Client: The target is Exodeoxyribonuclease VIII from Lactococcus: MDIIVDLETLGTDVDSTVIQIAASEFDITTGKLVGQPFNECVDLHYVPEIKASGSTLKFWLGHPENQKVIRDIVARGESARNSEYQLWNAFFVWLMEKSIECDGKLKLWGNGISFDNMIIKHHLGNDYVGNGRYNQVVKFWNERDARTLVDMYCRKAKISDRDFKNSIPNENKHDAMSDIIWEAKFLSAAYNGLDFKEKQDEEV

The starting nanobody is: QVQLVESGGGLVQPGRSLRLSCAASGYTISKFVMAWYRQAPGKQRELVASITSKGKTLYADSVKGRFTISRDNGKNTVYLQMNSLKPEDTAVYYCNVPQFDYWGQGTQVTVSS

This is the structural model for those sequences.
């Protein structure tokens, strides 16, 4: 089972405040999301300590489109009244249900794992630091990095990663739900663009 | 108001069996994931077994093939059948509802010769 995840944050460190989590099962061959996605925002009023970076705040405040996106994320979090604990516990339960459904063979795709997966490990805890909740749902050998697959395809196709990703439309960029829809599509395009058989088109 | 009560623990010899029960009261468990955790002395809690509302199960590798989780929604109860017990299975066993982070008080299982 392949799961795509995207986080929207107030910083880039592993302990940075996460304001939105979006995740879904997806079919890497079709690029379509499967089943009911997870899409939840935090109510910043109930975050006991906000951890932000100047560069990330400048990103959110620096462009009118980004301001609109973060304003909507914050408004949805306020409407949901999710505490930080409630957000992460709900995500853990959603992952746990997916892990049970696939016999513990859940593959978690981050963009990339040095950001998304590391932040998730920090908030859920990791097995290497005392049987954290992350290892209950995701084994470390089942982590997947979207950047690696894209690089492999783009090197063969002789196109930049930026041009490849930008060829696929994203209707509400920097909203985590719109981003996982976009990411599932470009991962599928990269996956299907890899050919392990030479000259197979000559035989069809 | 909401309680989870574990029972069925005890002292047993290696190779023997025990059946743990987790009775829920003030709360209907039929729609939720249920889990068994254990905590050995000086160690952190670990997930042992889980079961979905539809009866799909998942086990830790250390207990797979020896332990069986089941549920009886009519009795509002979850069970852990523990066969071929080993000294390393010695722990306090906890029933859990992950959705609401509800925990029982635990039941001691001791496996020694």

Consultant: Every structure here, and every verdict on whether a swap strengthens, weakens or preserves binding, is computed rather than measured.

Client: Numbering each chain sequentially, the first trial pairs S50P and L58F in the binder's CDR2. Ser50 and Leu58 both rest against target Ile100, and Leu58 also meets target Asp103 and Gly104. Does this variant bind more poorly, as my colleague thinks?

Consultant: Yes, it is predicted to bind far more poorly, and no reliable bound arrangement emerges. Proline may distort the backbone, or the phenylalanine ring may fit badly, but the pair cannot separate these effects. The starting design remains the template, meaning the best design so far, on which each trial builds.

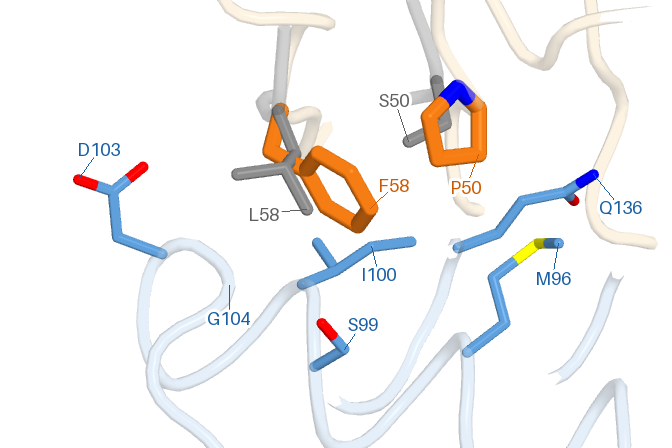
Binder swaps S50P and L58F near target Ile100, Asp103 and Gly104, with old side chains gray, new ones orange and target residues blue. Dashes in these pictures mark polar contacts in a single prediction; only those that persist from model to model count as bonds in the text.

Client: In CDR3, binder Pro98 lies against target Met96, and its backbone hydrogen-bonds to target Asn89. Should I prioritize P98L?

Consultant: No, predicted binding falls sharply. Leucine reaches target Phe92 as well as Met96, but the backbone hydrogen bond disappears. Binder Ser50 also leaves target Ile100, and binder Lys56 loses its salt bridge to target Asp103. Proline's rigid ring probably holds the loop in a shape that seats the whole interface.

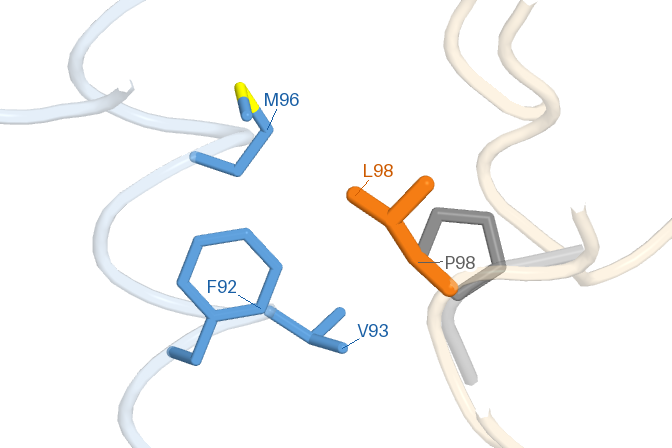
Binder swap P98L with target Phe92, Val93 and Met96.

Client: How does L58I look for binding? That binder leucine touches target Ile100, Asp103 and Gly104.

Consultant: Poor: modelled binding deteriorates greatly, with no dependable placement on the target. Isoleucine is the same size as leucine but branches closer to the backbone, so this position seems to need a particular shape as well as hydrophobicity.

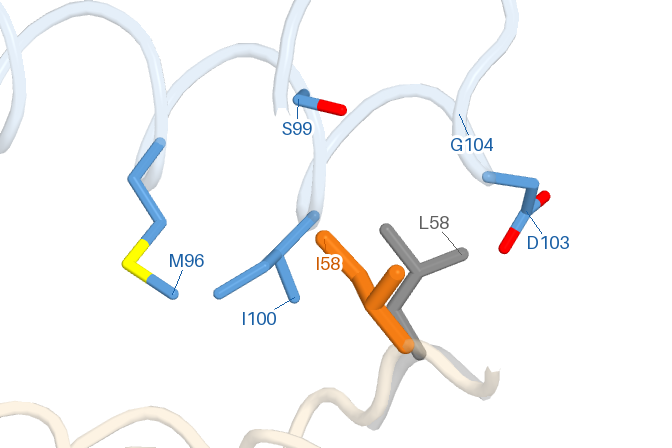
Binder swap L58I, overlaid on the earlier design's pose, with target Ile100, Asp103 and Gly104.

Client: In the binder's CDR1, Val33 leans on target Glu97, while Ala35 only grazes target Met96. Are V33A and A35T together likely to make it stickier?

Consultant: No, it is expected to be much less sticky, and the complex is too uncertain to read contacts from. Trimming valine may remove useful packing, or threonine may crowd a small space. Either swap could be responsible.

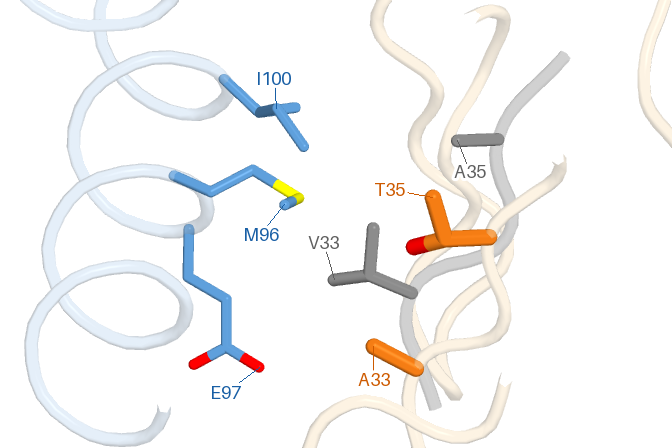
Binder swaps V33A and A35T with target Met96, Glu97 and Ile100.

Client: P98H replaces the binder proline that contacts target Asn89 and Met96. Is my colleague justified in expecting weaker binding than the template's?

Consultant: Yes, the prediction is far weaker binding, without a trustworthy docked structure. Histidine and leucine differ chemically, yet both fare badly here, which suggests that proline's compactness or its restraint on the backbone is what counts.

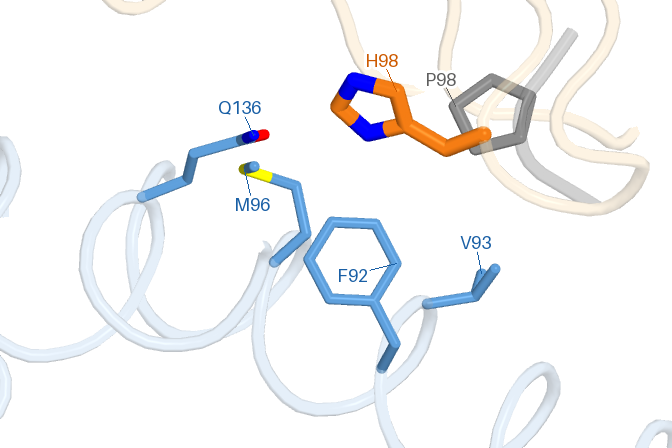
Binder swap P98H with target Phe92, Val93, Met96 and Gln136.

Client: Should I prioritize S50Y with K56N? Binder Ser50 touches target Ile100. Binder Lys56 lies along target Ile100 and Glu101 and forms the salt bridge to Asp103.

Consultant: No, computed binding drops steeply, and no convincing binding mode appears. Neutral asparagine cannot make that salt bridge, and tyrosine may be too large for serine's place, though neither explanation is tested alone.

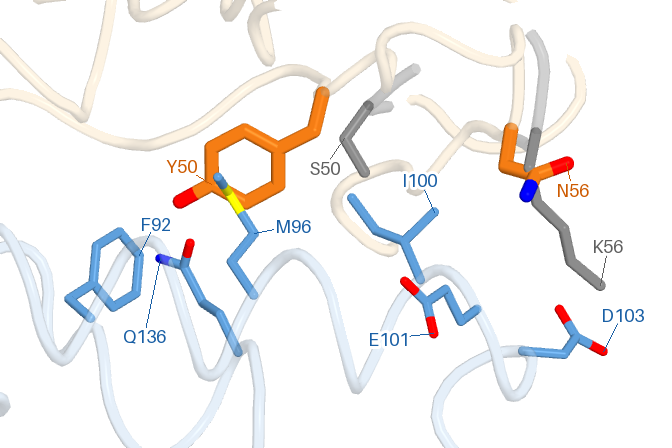
Binder swaps S50Y and K56N with target Met96, Ile100, Glu101 and Asp103.

Client: How do T57A and D101N look together? Binder Thr57 in CDR2 just brushes target Ile100, and binder Asp101 in CDR3 sits against target Tyr85 and hydrogen-bonds to it.

Consultant: Promising: predicted binding improves, and both swaps enter the template. Binder Ala57 still hardly meets the target, while Asn101 hydrogen-bonds to target Tyr85 and Tyr128. The amide drops a negative charge and can donate as well as accept hydrogen bonds, which may suit those tyrosines. The alanine could be contributing too.

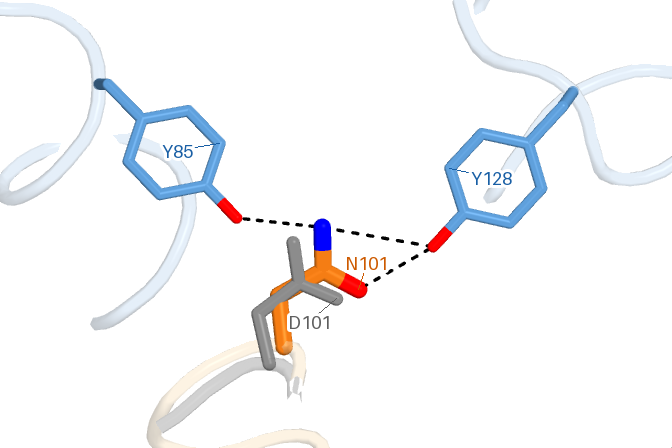
Binder swap D101N with target Tyr85 and Tyr128.

Client: Binder Thr52 in CDR2 contacts target Ile100. Is T52F likely to make the binder stickier?

Consultant: No, modelled binding is about the same, so the template keeps threonine. The ring spreads over target Val93, Met96, Glu97 and Ile100, but the binder sits differently. That rearrangement may offset whatever the broader packing offers.

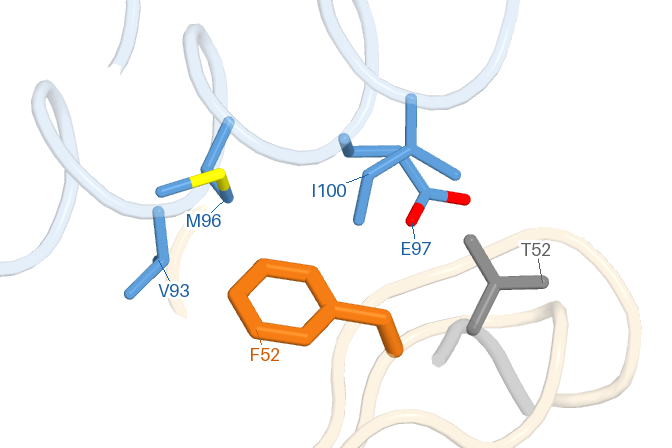
Binder swap T52F with target Val93, Met96, Glu97 and Ile100.

Client: Next come V33F and L58F. Binder Val33 now touches target Met96 and Glu97, and binder Leu58 still meets target Ile100, Asp103 and Gly104. My colleague expects poorer binding; do you agree?

Consultant: Yes, it is predicted to be far poorer, and the binder has no well-defined position. The aromatic rings may overfill spaces suited to aliphatic side chains. L58F has now appeared in two unfavorable pairs, which casts suspicion on it without isolating it.

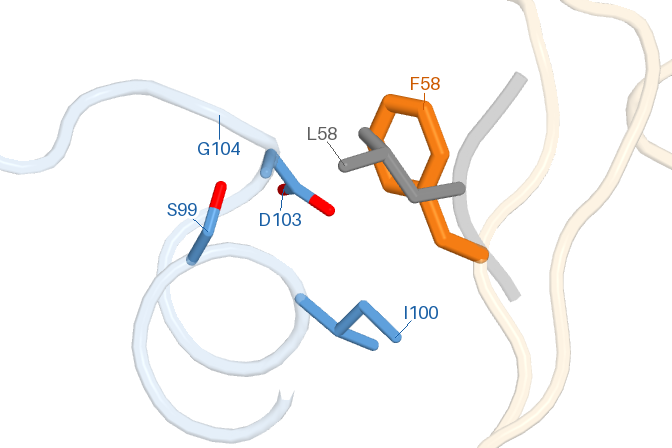
Binder swap L58F with target Ser99, Ile100, Daspartate103 and Gly104.

Client: Should I prioritize L58F with N101A, then? That changes the same leucine beside target Ile100, plus the binder asparagine bonded to target Tyr85 and Tyr128.

Consultant: No, expected binding falls a long way, again without a credible complex. Alanine's side chain cannot make those hydrogen bonds, but with L58F present, its own cost is unknown.

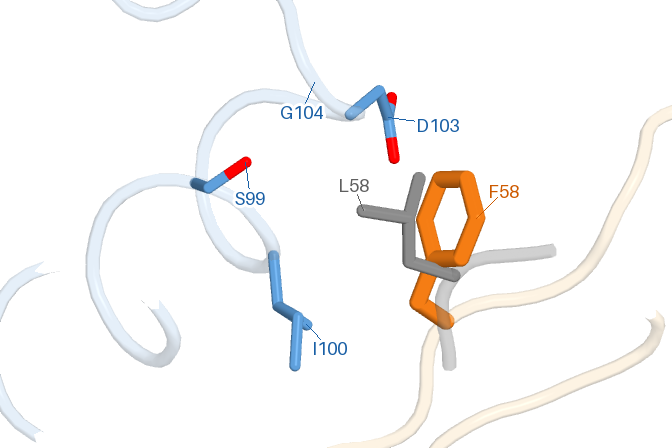
Binder swap L58F beside target Ser99, Ile100, Asp103 and Gly104.

Client: How does L58S look? It puts a small polar residue where the binder's leucine meets target Ile100, Asp103 and Gly104.

Consultant: Poor, with a large loss in predicted binding. Serine keeps only the Ile100 contact. Binder Val33 also loses target Met96, and binder Lys56 loses its salt bridge to target Asp103. Together with the isoleucine result, this suggests that leucine's reach and shape help hold neighboring contacts in place.

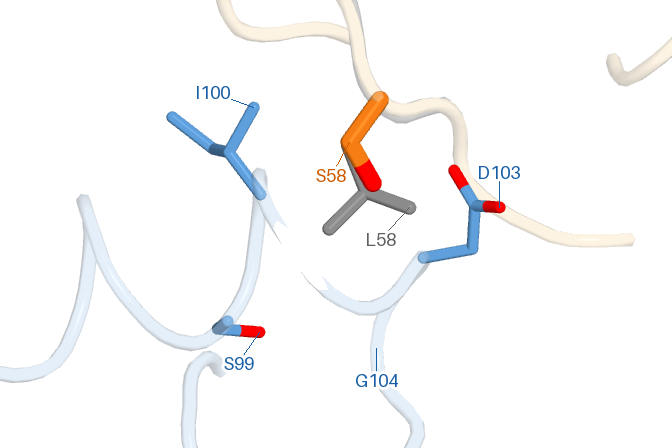
Binder swap L58S with target Ser99, Ile100, Asp103 and Gly104.

Client: Binder Ala57 makes only glancing contact with target Ile100. Is A57Y likely to be stickier?

Consultant: No, it is computed to be less sticky. Tyrosine gains no real contact, while the adjacent binder Lys56 loses its packing against target Ile100 and Glu101 and its hydrogen bond to the Glu101 backbone. Bulk here seems to disturb a useful neighbor.

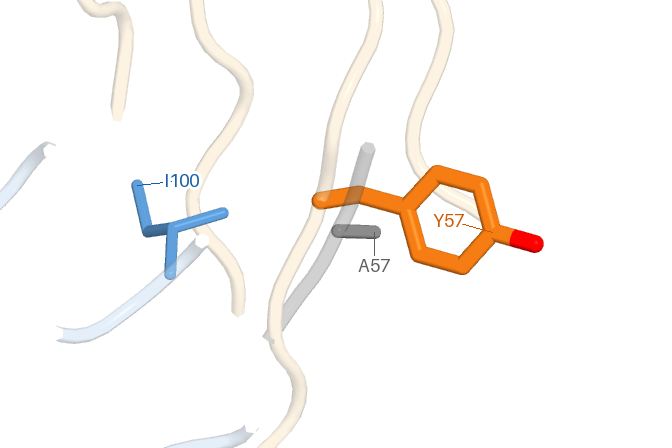
Binder swap A57Y with target Ile100.

Client: Take T52N with F100Y. Binder Thr52 rests on target Ile100, and binder Phe100 in CDR3 scarcely reaches target Asn89. Does this pair bind more poorly, as my colleague thinks?

Consultant: No, it is predicted to bind more strongly, and it becomes the template. Binder Asn52 still rests on target Ile100, and binder Tyr100 remains marginal at target Asn89. Binder Leu58 gains a contact with target Ser99, perhaps through a small shift in seating. The swapped residues' own contacts don't explain the gain, and neither can take sole credit.

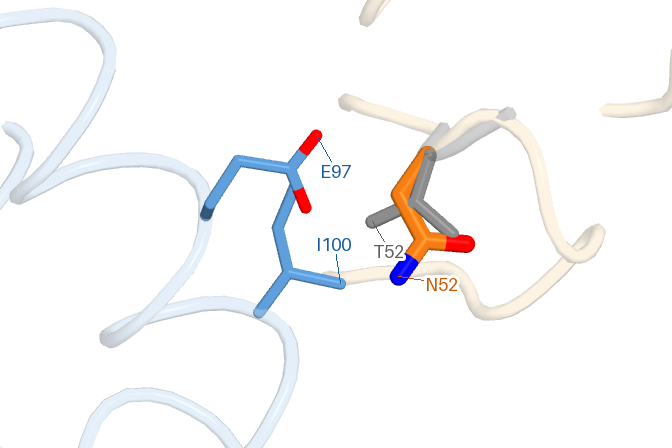
Binder swap T52N with target Glu97 and Ile100.

Client: In this template, binder Asn101 hydrogen-bonds to target Tyr85 alone. Should I prioritize N101K?

Consultant: No, modelled binding falls. Lysine lies against target Tyr85 and Tyr128 but lacks the hydrogen bond. Binder Arg45 picks up target Val129, while binder Ser50 loses target Ile100. A compact hydrogen-bonding group probably suits this spot better than a long, positively charged one.

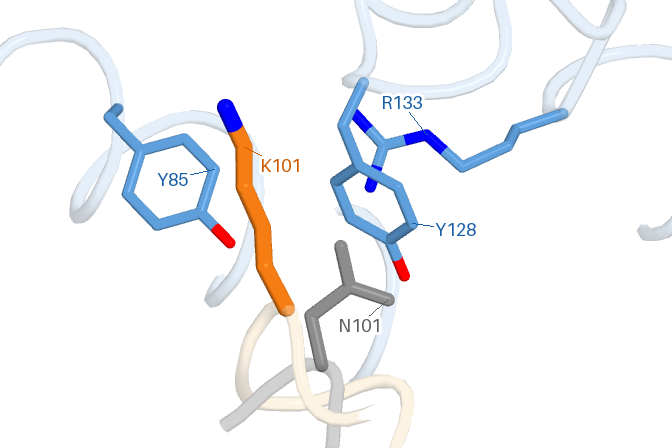
Binder swap N101K with target Tyr85, Tyr128 and Arg133.

Client: How do S50H and N101Y look? Binder Ser50 touches target Ile100, and binder Asn101 has that bond to target Tyr85.

Consultant: Poor: predicted binding deteriorates severely, despite new contacts. Binder His50 meets target Met96 and Ile100, and binder Tyr101 meets target Tyr85, Asn89 and Tyr128. Binder Tyr37 and Trp103 also reach target Val129 and Tyr128, respectively. However, the hydrogen bond to Tyr85 is gone, as are binder Pro98's bond to target Asn89 and binder Leu47's contact with target Met96. One or both larger side chains may push the binder out of its favored fit.

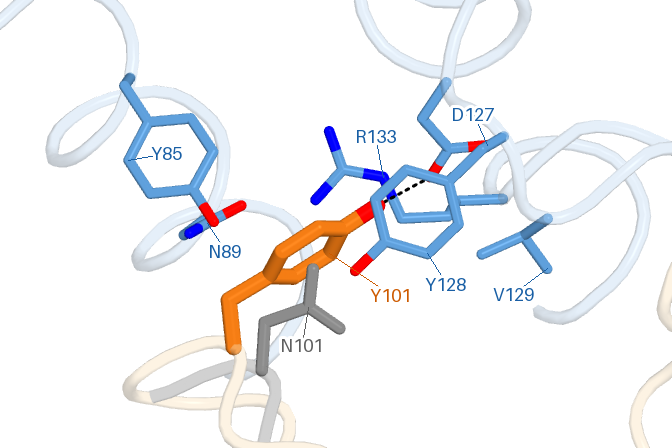
Binder swap N101Y with target Tyr85, Asn89, Tyr128 and Val129.

Client: Are N52Y and L58I likely to add stickiness? Binder Asn52 contacts target Ile100, and binder Leu58 covers target Ser99, Ile100, Asp103 and Gly104.

Consultant: No, the pair is expected to be far less sticky, and its placement is unresolved. L58I was very damaging alone, whereas phenylalanine was tolerated at binder position 52. Isoleucine is therefore the likelier cause, though tyrosine may add to it.

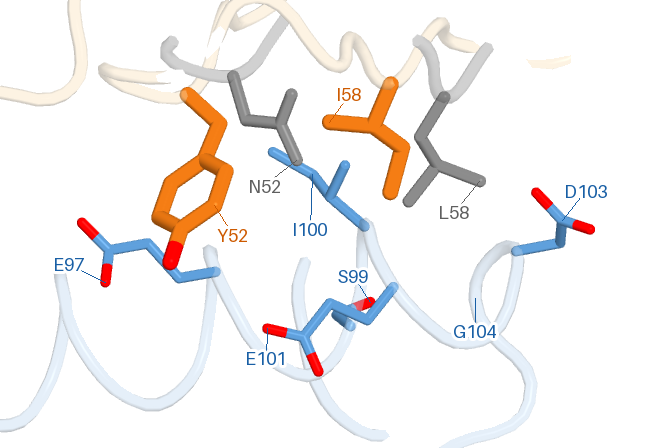
Binder swaps N52Y and L58I with target Glu97, Ser99, Ile100 and Asp103.

Client: V33I lengthens the binder valine that now touches target Met96, Glu97 and Ile100. My colleague thinks it weakens binding. What is your opinion?

Consultant: It is predicted to strengthen binding, so it joins the template. Isoleucine touches the same residues, and binder Asn52 gains a hydrogen bond to target Glu97. The extra carbon plausibly fills the space more snugly while keeping valine's branched, nonpolar character.

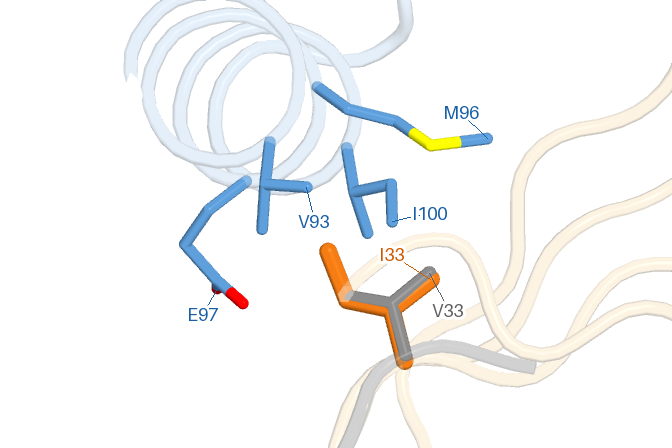
Binder swap V33I with target Val93, Met96, Glu97 and Ile100.

Client: Should I prioritize I33H, replacing that isoleucine against target Met96, Glu97 and Ile100?

Consultant: No, computed binding falls heavily. Histidine touches and hydrogen-bonds to target Glu97 but gives up Met96 and Ile100. Binder Gln99 gains target Val93, yet binder Leu47 and Ser50 lose target Met96 and Ile100, respectively, and binder Arg45 loses its backbone bond to target Asn131. A new polar bond apparently cannot replace the hydrophobic packing.

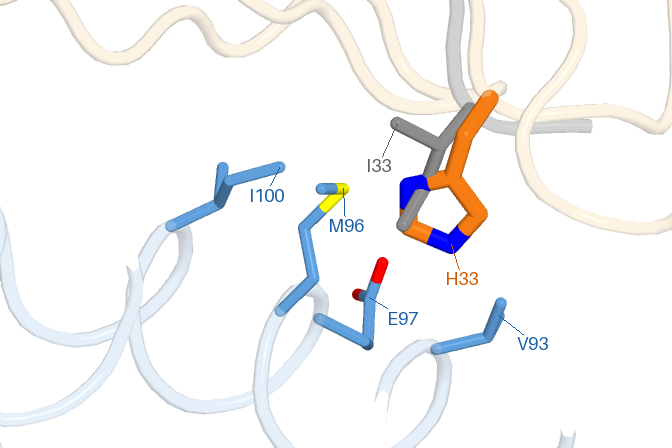
Binder swap I33H with target Val93, Met96, Glu97 and Ile100.

Client: Which design comes out best overall?

Consultant: The one carrying V33I, T52N, T57A, F100Y and D101N. Its interface is modelled with confidence, and it is predicted to bind far better than the start: QVQLVESGGGLVQPGRSLRLSCAASGYTISKFIMAWYRQAPGKQRELVASINSKGKALYADSVKGRFTISRDNGKNTVYLQMNSLKPEDTAVYYCNVPQYNYWGQGTQVTVSS

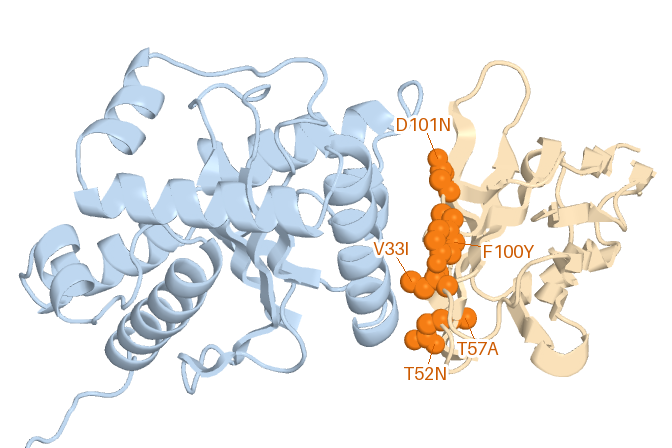
The whole final complex, with the target pale blue, the binder pale orange and side chains that differ from the start as orange spheres.

Client: What does this target want from a binder?

Consultant: The predictions favor closely fitted packing on the target helix bearing Met96, Glu97 and Ile100. On the binder, that means aliphatic Ile33, leucine specifically at 58, probably a small residue like Ser50, and Lys56 to pair with target Asp103. Binder position 52 is more tolerant, with asparagine offering a hydrogen bond to target Glu97.

In CDR3, they favor Pro98, whose backbone joins that of Gln99 in bonding to target Asn89, and a compact polar residue such as Asn101 facing target Tyr85. The binder's framework also takes part, though it is not varied: Tyr37 and Leu47 meet target Gln136, while Gln44 and Arg45 bond to the target loop at Gly130 and Asn131.

They argue against replacing binder Leu58 or Pro98, and against histidine at 33, tyrosine at 57 or lysine at 101. Bulk at 50 is suspect, though it appears only in paired swaps. Extra contacts tend not to help predicted binding when they cost the existing hydrogen bonds, salt bridge or hydrophobic fit.